The target is a histidine kinase from the Rhizobium/Agrobacterium group; the sequence shown may be only one domain of it.

Target sequence: MTHKTVLLVEDEMFVALDIQMTLEDEGWEVSGPFATTREALEFLEANVVDCAILDVRLTDGEVFPVADLLTESGIPFVFHSGHANPAKLQQEYLQALVCQKPCHPTALVERLISSRVKGRAA

Starting antibody Fv, VH then VL, each chain numbered sequentially from its own first residue: VH: QVQLVQSGAEVKKPGSSVKVSCKASGGTFRYYFDSWVRQAPGQGLEWMGGILPGSGVTNYAQKFQGRVTITADESTSTAYMELSSLRSEDTAVYYCARATILNLGFEFWGQGTLVTVSS VL: DIVMTQSPDSLAVSLGERATINCKSSQSVYSPYEGENLLAWYQQKPGQPPKLLIYWASKRESGVPDRFSGSGSGTDFTLTISSLQAEDVAVYYCQQSEGSQLTFGQGTKVEIK

Folding the sequences together gives this model.
């Protein structure tokens, strides 16, 4: 069986639950949802994931330390963002994709599939 | 069929804390969240916060931020709400309630727990 | 926070007559993620927990009599009881789930005239 593991970092309950259900319905194993950068980083110290979906802003900070670690580890990811300038995020994280809010859970899954292909090509 | 059963009534002094439990049974649908809603005597409903029991992700009402802690123990199917620094205006019935992603409405409610704060 | 304002605060209606309760939100409760207005209606009788009547503004919960209906969109919503029965004496609340801060209206007491 092909292993499909995705890290989900999202602190809004309804959004997190909807994304998790959508991913699990598509056959993904969801790691999380994690509400904080600290929880996500601690998980990554002991575990491996194939890709990630990161909400840019969390209630207690921003997700960029997780994005940095994923970049160092060669793990592709998608930003789930309300930012007005998604191109700036992509400039700082070359192989990351951005799904700008409002972003349907199906669109996040499609972007995640694309990010896995993009990461391999790099 | 989901059933929510709460811990019993409590009488507390100002400045203390209370921890109310909510045990769930029945149901197999896993995409749900649990919330705490309180109601002071003769008053309306007030959302305090909620939790995704599996992951522990929480959202708290701004009014209660810093005083409320919501936790869950998946092994016992029990959620908890702890309210600290109690005052007389915290006298209320405290409900746990469950919503699913299917409608985002609170379909299931506990019986309520009366917490009385008096000096 | 999205403020939910109900009107009237109380309502007296003769048996068999129509009762209408309005709920207005301070901002839209439409979710583009769900494609629905995330607005629920609850009934609460004395000494009981609230009971879900309507979700997504207009969908009747299972087991709720069809005399209860919900309508509206965006910021303006209505609960209608087409023919008031004695067992409908209760307080009714609207509640939104669009924001991360879930909020209730202040409630509308319905009584028999």
């Amino acid at each position: 069986m092909t292993h499909k593991t995705v890290l989900l970092v999202e602190d809004e309950m309804f959004v997190a639950l909807d994304i998790q259900m959508t991913l699990e319905d598509e056959g993904w194993e969801v790691s999380g949802p994690f509400a904080t950068t600290r929880e996500a980083l601690e998980f990554l110290e002991a575990n491996v994931v194939d890709c990630a979906i990161l909400d840019v802003r969390l209630t207690d900070g921003e997700v960029f330390p997780v994005a940095d670690l994923l970049t160092e580890s060669g793990i592709p990811f998608v930003f789930h963002s309300g930012h007005a300038n998604p191109a700036k995020l992509q400039q700082e994280y070359l192989q990351a994709l951005v799904c700008q809010k409002p972003c349907h859970p199906t669109a996040l899954v499609e972007r995640l599939i694309s990010s896995r292909v993009k990461g391999r090509a790099a | 069929q989901v059933q929510l059963v709460q811990s019993g009534a409590e009488v507390k002094k100002p400045g203390s804390s209370v921890k109310v439990s909510c045990k769930a049974s029945g149901g197999t649908f896993r995409y749900y969240f649990d919330s705490w809603v309180r109601q002071a005597p003769g008053q309306g409903l007030e959302w305090m916060g909620g939790i995704l029991p599996g992951s522990g992700v929480t959202n708290y009402a701004q009014k209660f931020q810093g005083r409320v802690t919501i936790t869950a123990d998946e092994s016992t199917s029990t959620a908890y709400m702890e309210l600290s620094s109690l005052r007389s205006e915290d006298t209320a019935v405290y409900y746990c309630a469950r919503a699913t992603i299917l409608n985002l409405g609170f379909e299931f409610w506990g019986q309520g727990t009366l917490v009385t704060v008096s000096s | 926070d999205i403020v939910m304002t109900q009107s009237p605060d109380s309502l007296a209606v003769s048996l068999g007559e129509r009762a209408t309760i309005n709920c207005k939100s301070s901002q839209s409760v439409y979710s583009p993620y769900e494609g629905e207005n995330l607005l629920a209606w609850y009934q609460q009788k004395p000494g009981q927990p609230p009971k879900l009547l309507i979700y997504w503004a207009s969908k009747r919960e299972s087991g709720v009599p069809d005399r209860f209906s919900g309508s509206g969109s965006g910021t303006d919503f209505t609960l209608t009881i087409s023919s008031l029965q004695a067992e409908d004496v209760a307080v009714y609340y609207c509640q939104q789930s669009e924001g991360s801060q879930l909020t209730f209206g202040q409630g509308t007491k319905v009584e028999i005239k």

Every complex here is a computed model, and every binding outcome is a prediction made from such models, not a measurement.

The first variant makes one swap in CDR-H1, heavy-chain Tyr31 to Arg, and it is predicted to bind far more weakly than the starting design, which stays the incumbent. Tyr31 lies against target Leu17, Gln20, Met21 and Glu24, and also hydrogen-bonds to Glu24. With Arg there, the model finds no placement it can trust. An arginine might have been expected to like Glu24, but the likely problem is that a charged chain is a poor replacement for an aromatic ring beside Leu17 and Met21.

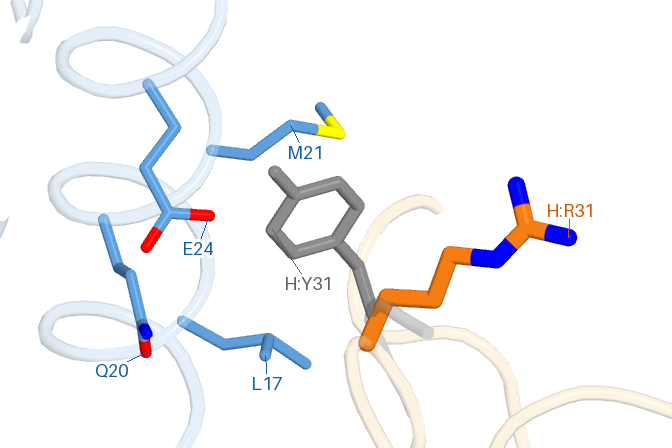
Close-up of heavy-chain Tyr31 to Arg, laid onto the earlier design's pose, with the old side chain gray, the new one orange and target residues Leu17, Gln20, Met21 and Glu24 blue. Dashes in these pictures mark polar contacts in a single prediction; the discussion ignores those that don't recur across predictions.

The next variant pairs heavy-chain Val57 to Lys, in CDR-H2, with light-chain Pro32 to Ala, in CDR-L1. It ranks far lower than the incumbent, so neither swap is kept. Val57 rests on target Pro33 and Ala35, while Pro32 touches target Pro102. The model again gives no reliable placement, so there are no new contacts to read. A charged lysine probably suits the nonpolar Pro33 and Ala35 badly, but the two swaps came together and their shares can't be separated.

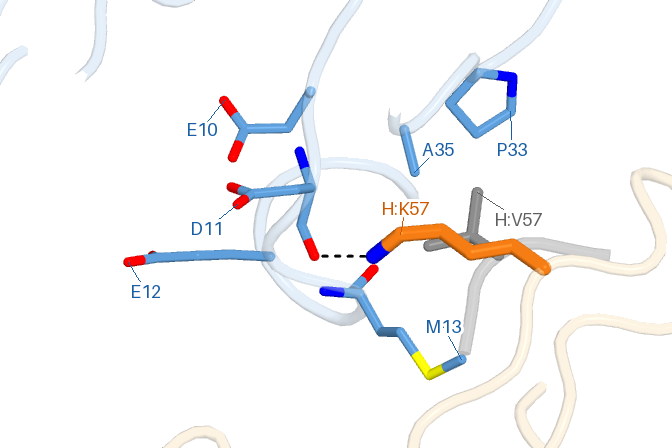
Close-up of heavy-chain Val57 to Lys, with target residues Glu10, Asp11, Glu12, Met13, Pro33 and Ala35.

Now a single swap in CDR-L3, light-chain Ser97 to Ile: predicted binding is stronger, and this variant becomes the incumbent. Ser97 sits against target Phe14, yet Ile97 shows no lasting contact of its own in this model. The changes are elsewhere: the heavy-chain Asn59 side chain now hydrogen-bonds to the backbone of target Asp11 and Met13, and heavy-chain Ile101 reaches Phe14, while heavy-chain Phe33 and light-chain Leu102 let go of it. A greasier side chain near Phe14 is a reasonable idea, but the contacts don't really explain the gain.

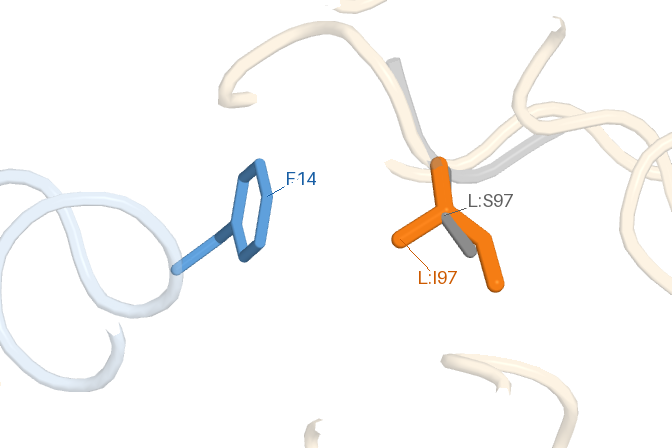
Close-up of light-chain Ser97 to Ile, with target residue Phe14.

Two light-chain swaps come next, Glu34 to Trp in CDR-L1 and Ser100 to Arg in CDR-L3. Together they are superior by the score, and both are carried forward. Glu34 touches target Phe14 but also puts a negative charge near target Asp18; Trp34 packs against both residues without that charge. Ser100 has almost no contact with target Glu12, whereas Arg100 forms salt bridges with Asp11 and Glu12. Heavy-chain Ser55 and Val57 lose their contact with Pro33 along the way. The plausible reading is charge: an acid leaves and a base arrives on an acidic patch. How much each swap contributes is unknown.

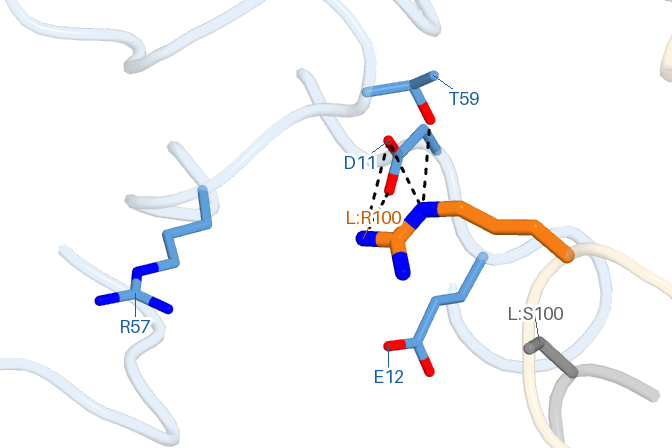
Close-up of light-chain Ser100 to Arg, with target residues Asp11, Glu12, Arg57 and Thr59.

Heavy-chain Ala99 to Tyr, in CDR-H3, is then combined with light-chain Arg100 to His. The predicted effect is negative, and the incumbent stands. Tyr99 keeps the contact with target Phe14 and adds Leu17, but heavy-chain Leu104 loses its own hold on Phe14. His100 still lies against target Asp11 and Glu12, without the salt bridges. Histidine is less reliably charged than arginine, which may be part of the cost, though the tyrosine could equally be to blame.

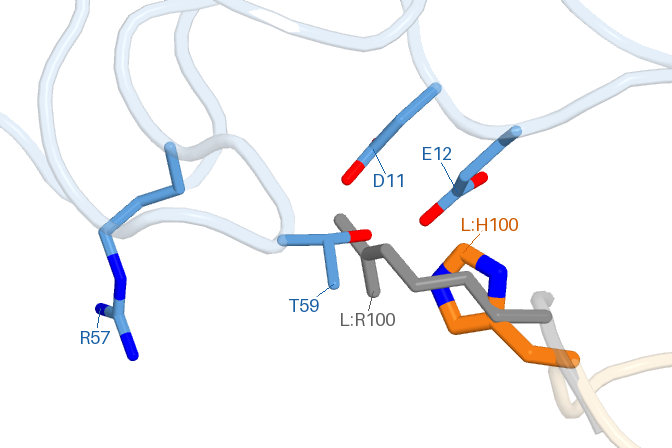
Close-up of light-chain Arg100 to His, with target residues Asp11, Glu12, Arg57 and Thr59.

Another pair: heavy-chain Phe33 to Leu, in CDR-H1, with light-chain Arg100 to Asn. This variant scores about level with the incumbent, so it isn't adopted. Leu33 still packs on target Met13 and Phe14, as Phe33 does. Asn100 gives up the salt bridges, but its side chain hydrogen-bonds to the backbone of target Asp11 and Met13. Those new polar contacts may offset the lost charge pairing, although a pair of swaps can also hide one gain behind one loss.

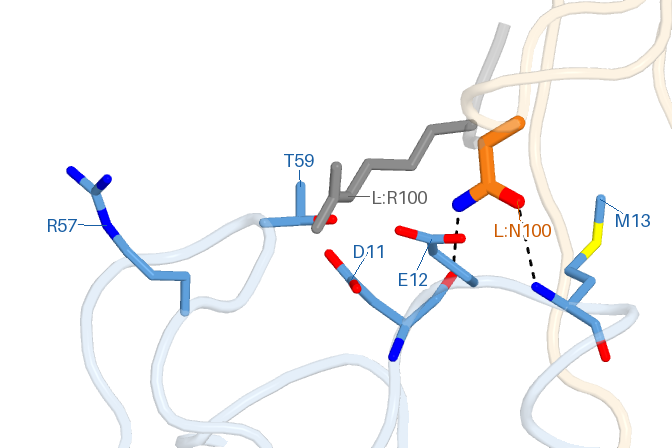
Close-up of light-chain Arg100 to Asn, with target residues Asp11, Glu12, Met13, Arg57 and Thr59.

With light-chain Tyr33 to Arg, in CDR-L1, and light-chain Ile97 to Phe, the variant is predicted to bind more weakly, and neither swap is kept. In the incumbent, Tyr33 packs on target Val15, Asp18, His80, Cys103 and Pro105 and hydrogen-bonds to Asp18. Arg33 forms a salt bridge with Asp18 and its side chain hydrogen-bonds to the backbone of Cys103, but of all that packing only Val15 remains. Phe97 touches Phe14, just as Ile97 does in the incumbent. Trading a broad aromatic contact for charge looks like a poor bargain, with the caveat that Phe97 may share the blame.

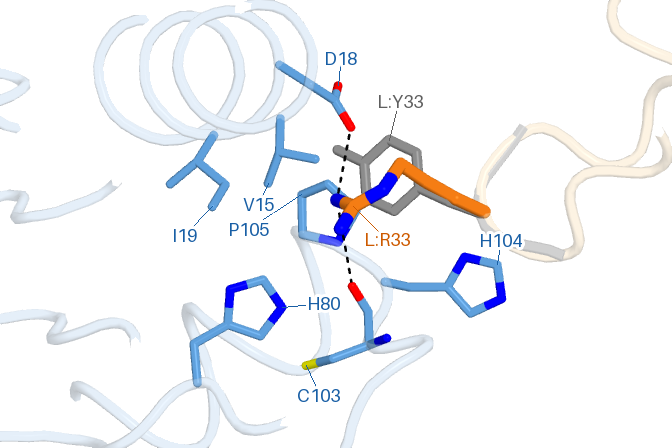
Close-up of light-chain Tyr33 to Arg, with the old binder laid onto the new pose and target residues Val15, Asp18, Ile19, His80, Cys103, His104 and Pro105.

In CDR-H2, heavy-chain Ser55 to Asp stands alone, and it ranks lower than the incumbent, which is unchanged. Ser55 has only marginal contact with target Gly32 and Pro33. The Asp55 side chain gains a hydrogen bond to the backbone of Gly32, and heavy-chain Asn59 now packs on Met13. On paper that is a net gain in contacts, so they don't explain the predicted drop.

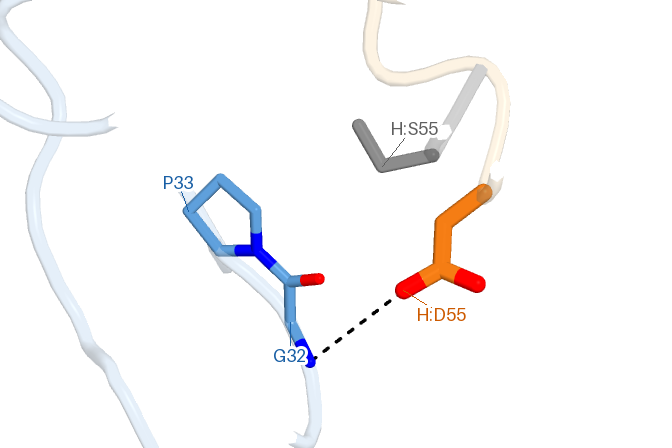
Close-up of heavy-chain Ser55 to Asp, with target residues Gly32 and Pro33.

Back in CDR-H3, heavy-chain Ala99 to Gly is the only swap, and predicted binding is stronger; Gly99 joins the incumbent. Ala99 touches target Phe14, and Gly99 has no steady contact at all. Meanwhile heavy-chain Ser55 and Val57 regain Pro33, and Val57 also reaches Ala35. Light-chain Arg100 keeps its salt bridge with Asp11 but loses the one with Glu12. Perhaps less bulk at position 99 lets the rest of the heavy chain settle better, but that is only a guess from the contacts.

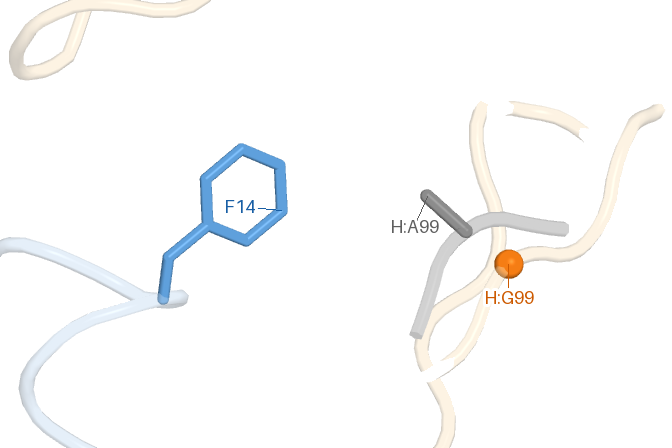
Close-up of heavy-chain Ala99 to Gly, with target residue Phe14.

A small trim follows in the same loop, heavy-chain Leu104 to Val, and the variant is inferior by the score, by a wide margin. The incumbent stays. Val104 still packs on target Phe14, and the only listed loss is light-chain Tyr33's contact with Cys103. Valine is shorter than leucine and may fill the space by Phe14 less well, though the contact changes look small for so large a predicted penalty.

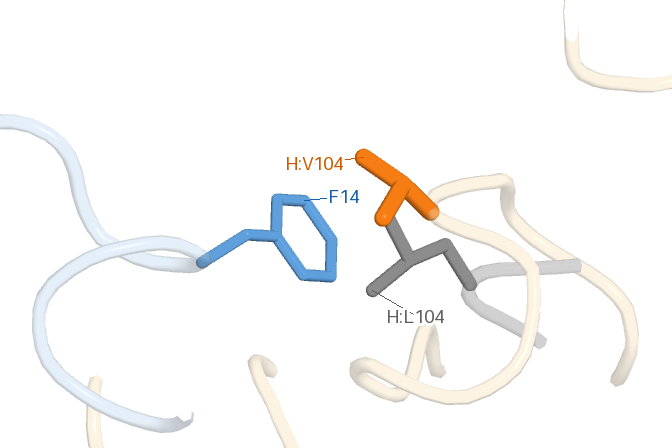
Close-up of heavy-chain Leu104 to Val, with target residue Phe14.

The same position gets a larger side chain in heavy-chain Leu104 to Phe, paired with light-chain Pro32 to His. Predicted binding is far weaker, and both swaps are dropped. Phe104 does pack on target Phe14, but His32 hardly meets Pro102, where Pro32 sits snugly, and light-chain Tyr33 again loses Cys103. The extra size of Phe104 may be unwelcome, yet the loss at position 32 could matter just as much.

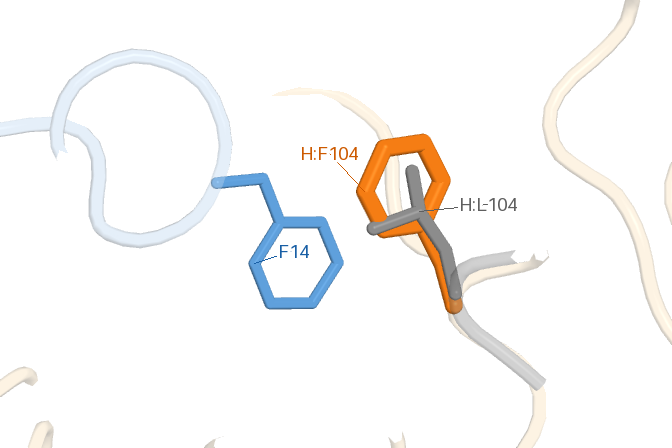
Close-up of heavy-chain Leu104 to Phe, with target residue Phe14.

Heavy-chain Gly50 to Tyr puts a large ring into CDR-H2, and the variant is predicted to bind less tightly than the incumbent, which holds. Gly50 scarcely meets target Met13. Tyr50 packs on Phe14, and heavy-chain Phe29 gains Met21, but heavy-chain Phe33 loses Met13 while Ser55 and Val57 both lose Pro33. The likely cause is bulk: the new ring makes one contact while its neighbors give up several.

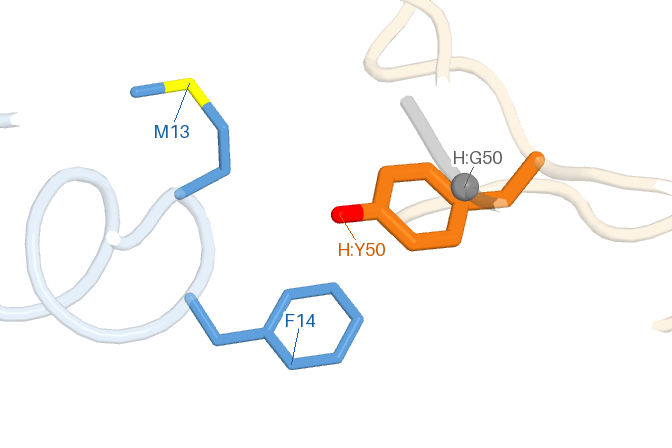
Close-up of heavy-chain Gly50 to Tyr, with target residues Met13 and Phe14.

Heavy-chain Phe33 to Trp comes with light-chain Gly99 to His, in CDR-L3. This variant ranks far below the incumbent and nothing is carried over. Trp33 keeps target Met13 and Phe14 and adds Leu17, while His99 finds no steady partner. Heavy-chain Tyr31 no longer packs on Glu24, and Val57 loses Met13 and Ala35. Trp33 may simply be too large here, but His99 can't be ruled out as the cause.

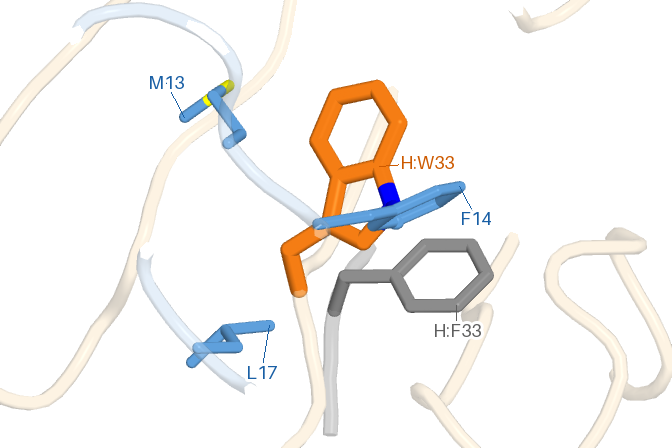
Close-up of heavy-chain Phe33 to Trp, with target residues Met13, Phe14 and Leu17.

Two CDR-H2 swaps, heavy-chain Ser55 to Thr and Val57 to Thr, go in together, and the predicted effect is negative; the incumbent keeps both original residues. Thr55 packs on target Gly32 instead of Pro33. Thr57 holds Ala35 and its side chain hydrogen-bonds to the backbone of Pro33, but packing on Met13 and Pro33 goes. Heavy-chain Asn59 also loses its hydrogen bonds to the backbone of Asp11 and Met13. Threonine is more polar than valine, which may suit this nonpolar spot less well, though the pair can't be split.

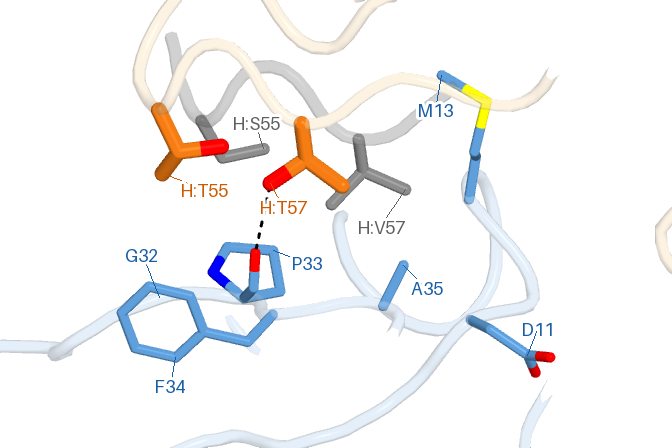
Close-up of heavy-chain Val57 to Thr and Ser55 to Thr, with target residues Asp11, Met13, Gly32, Pro33, Phe34 and Ala35.

Heavy-chain Phe33 to Val, tested alone, is predicted to bind more weakly, so Phe33 stays. Val33 still packs on target Met13 and Phe14. Around it, heavy-chain Tyr31 loses Gln20, heavy-chain Leu52 trades Met13 for Ala16 and Pro33, and light-chain Leu102 loses Phe14. Valine is probably too small to fill the space that phenylalanine does.

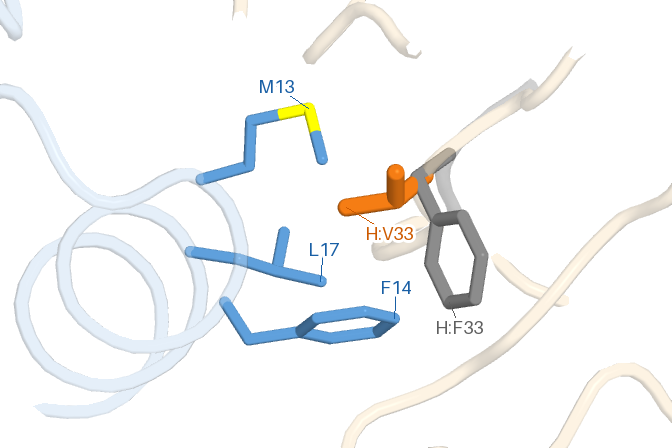
Close-up of heavy-chain Phe33 to Val, with target residues Met13, Phe14 and Leu17.

That leaves the variant with heavy-chain Ala99 to Gly and light-chain Glu34 to Trp, Ser97 to Ile and Ser100 to Arg as the overall best. It ranks far higher than the starting design, and its modeled interface is a confident one.

Final design, VH then VL: VH: QVQLVQSGAEVKKPGSSVKVSCKASGGTFRYYFDSWVRQAPGQGLEWMGGILPGSGVTNYAQKFQGRVTITADESTSTAYMELSSLRSEDTAVYYCARGTILNLGFEFWGQGTLVTVSS VL: DIVMTQSPDSLAVSLGERATINCKSSQSVYSPYWGENLLAWYQQKPGQPPKLLIYWASKRESGVPDRFSGSGSGTDFTLTISSLQAEDVAVYYCQQIEGRQLTFGQGTKVEIK

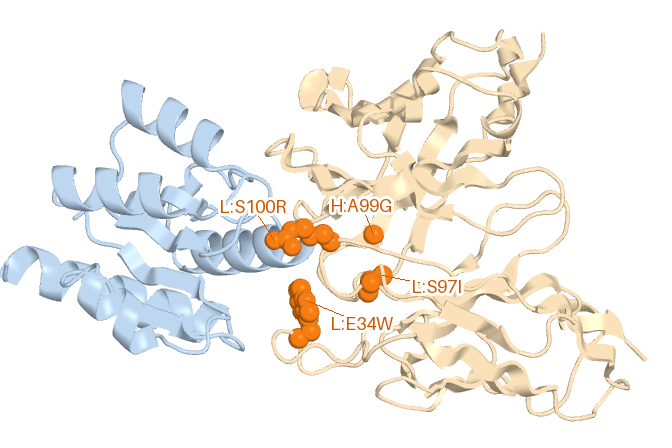
The whole final complex, with the target pale blue, the binder pale orange and the side chains that differ from the starting design shown as orange spheres.

So what does this target want from a binder? The predictions favor a mostly nonpolar center with charge placed at its edges. Around target Met13, Phe14, Leu17 and Met21, keep an aromatic ring at heavy-chain 31 and a large nonpolar side chain at 33: Phe is the safe choice, Val is too small, Leu looks tolerable, and Trp is doubtful. Heavy-chain 104 wants Leu; Val is much worse alone, and Phe fails in a pair. Keep heavy-chain 50 and 99 as Gly, since bulk at 50 is costly and the smallest residue does best at 99. At heavy-chain 57, a small nonpolar Val suits Pro33 and Ala35 better than Lys or Thr seem to, and Ser55 is best left alone.

On the light chain, Tyr33 should probably stay for its broad contact, and Pro32 for Pro102, though both were only changed in pairs. Ile at 97 is favored over Ser for reasons the contacts don't show. Trp34 and Arg100 arrived together: they fit a rule of no acid near Asp18 and a base facing Asp11 and Glu12, though Asn100 came out about even in its pair. Above all, avoid giving up nonpolar packing for a new charge or hydrogen bond, because in these models that trade rarely pays.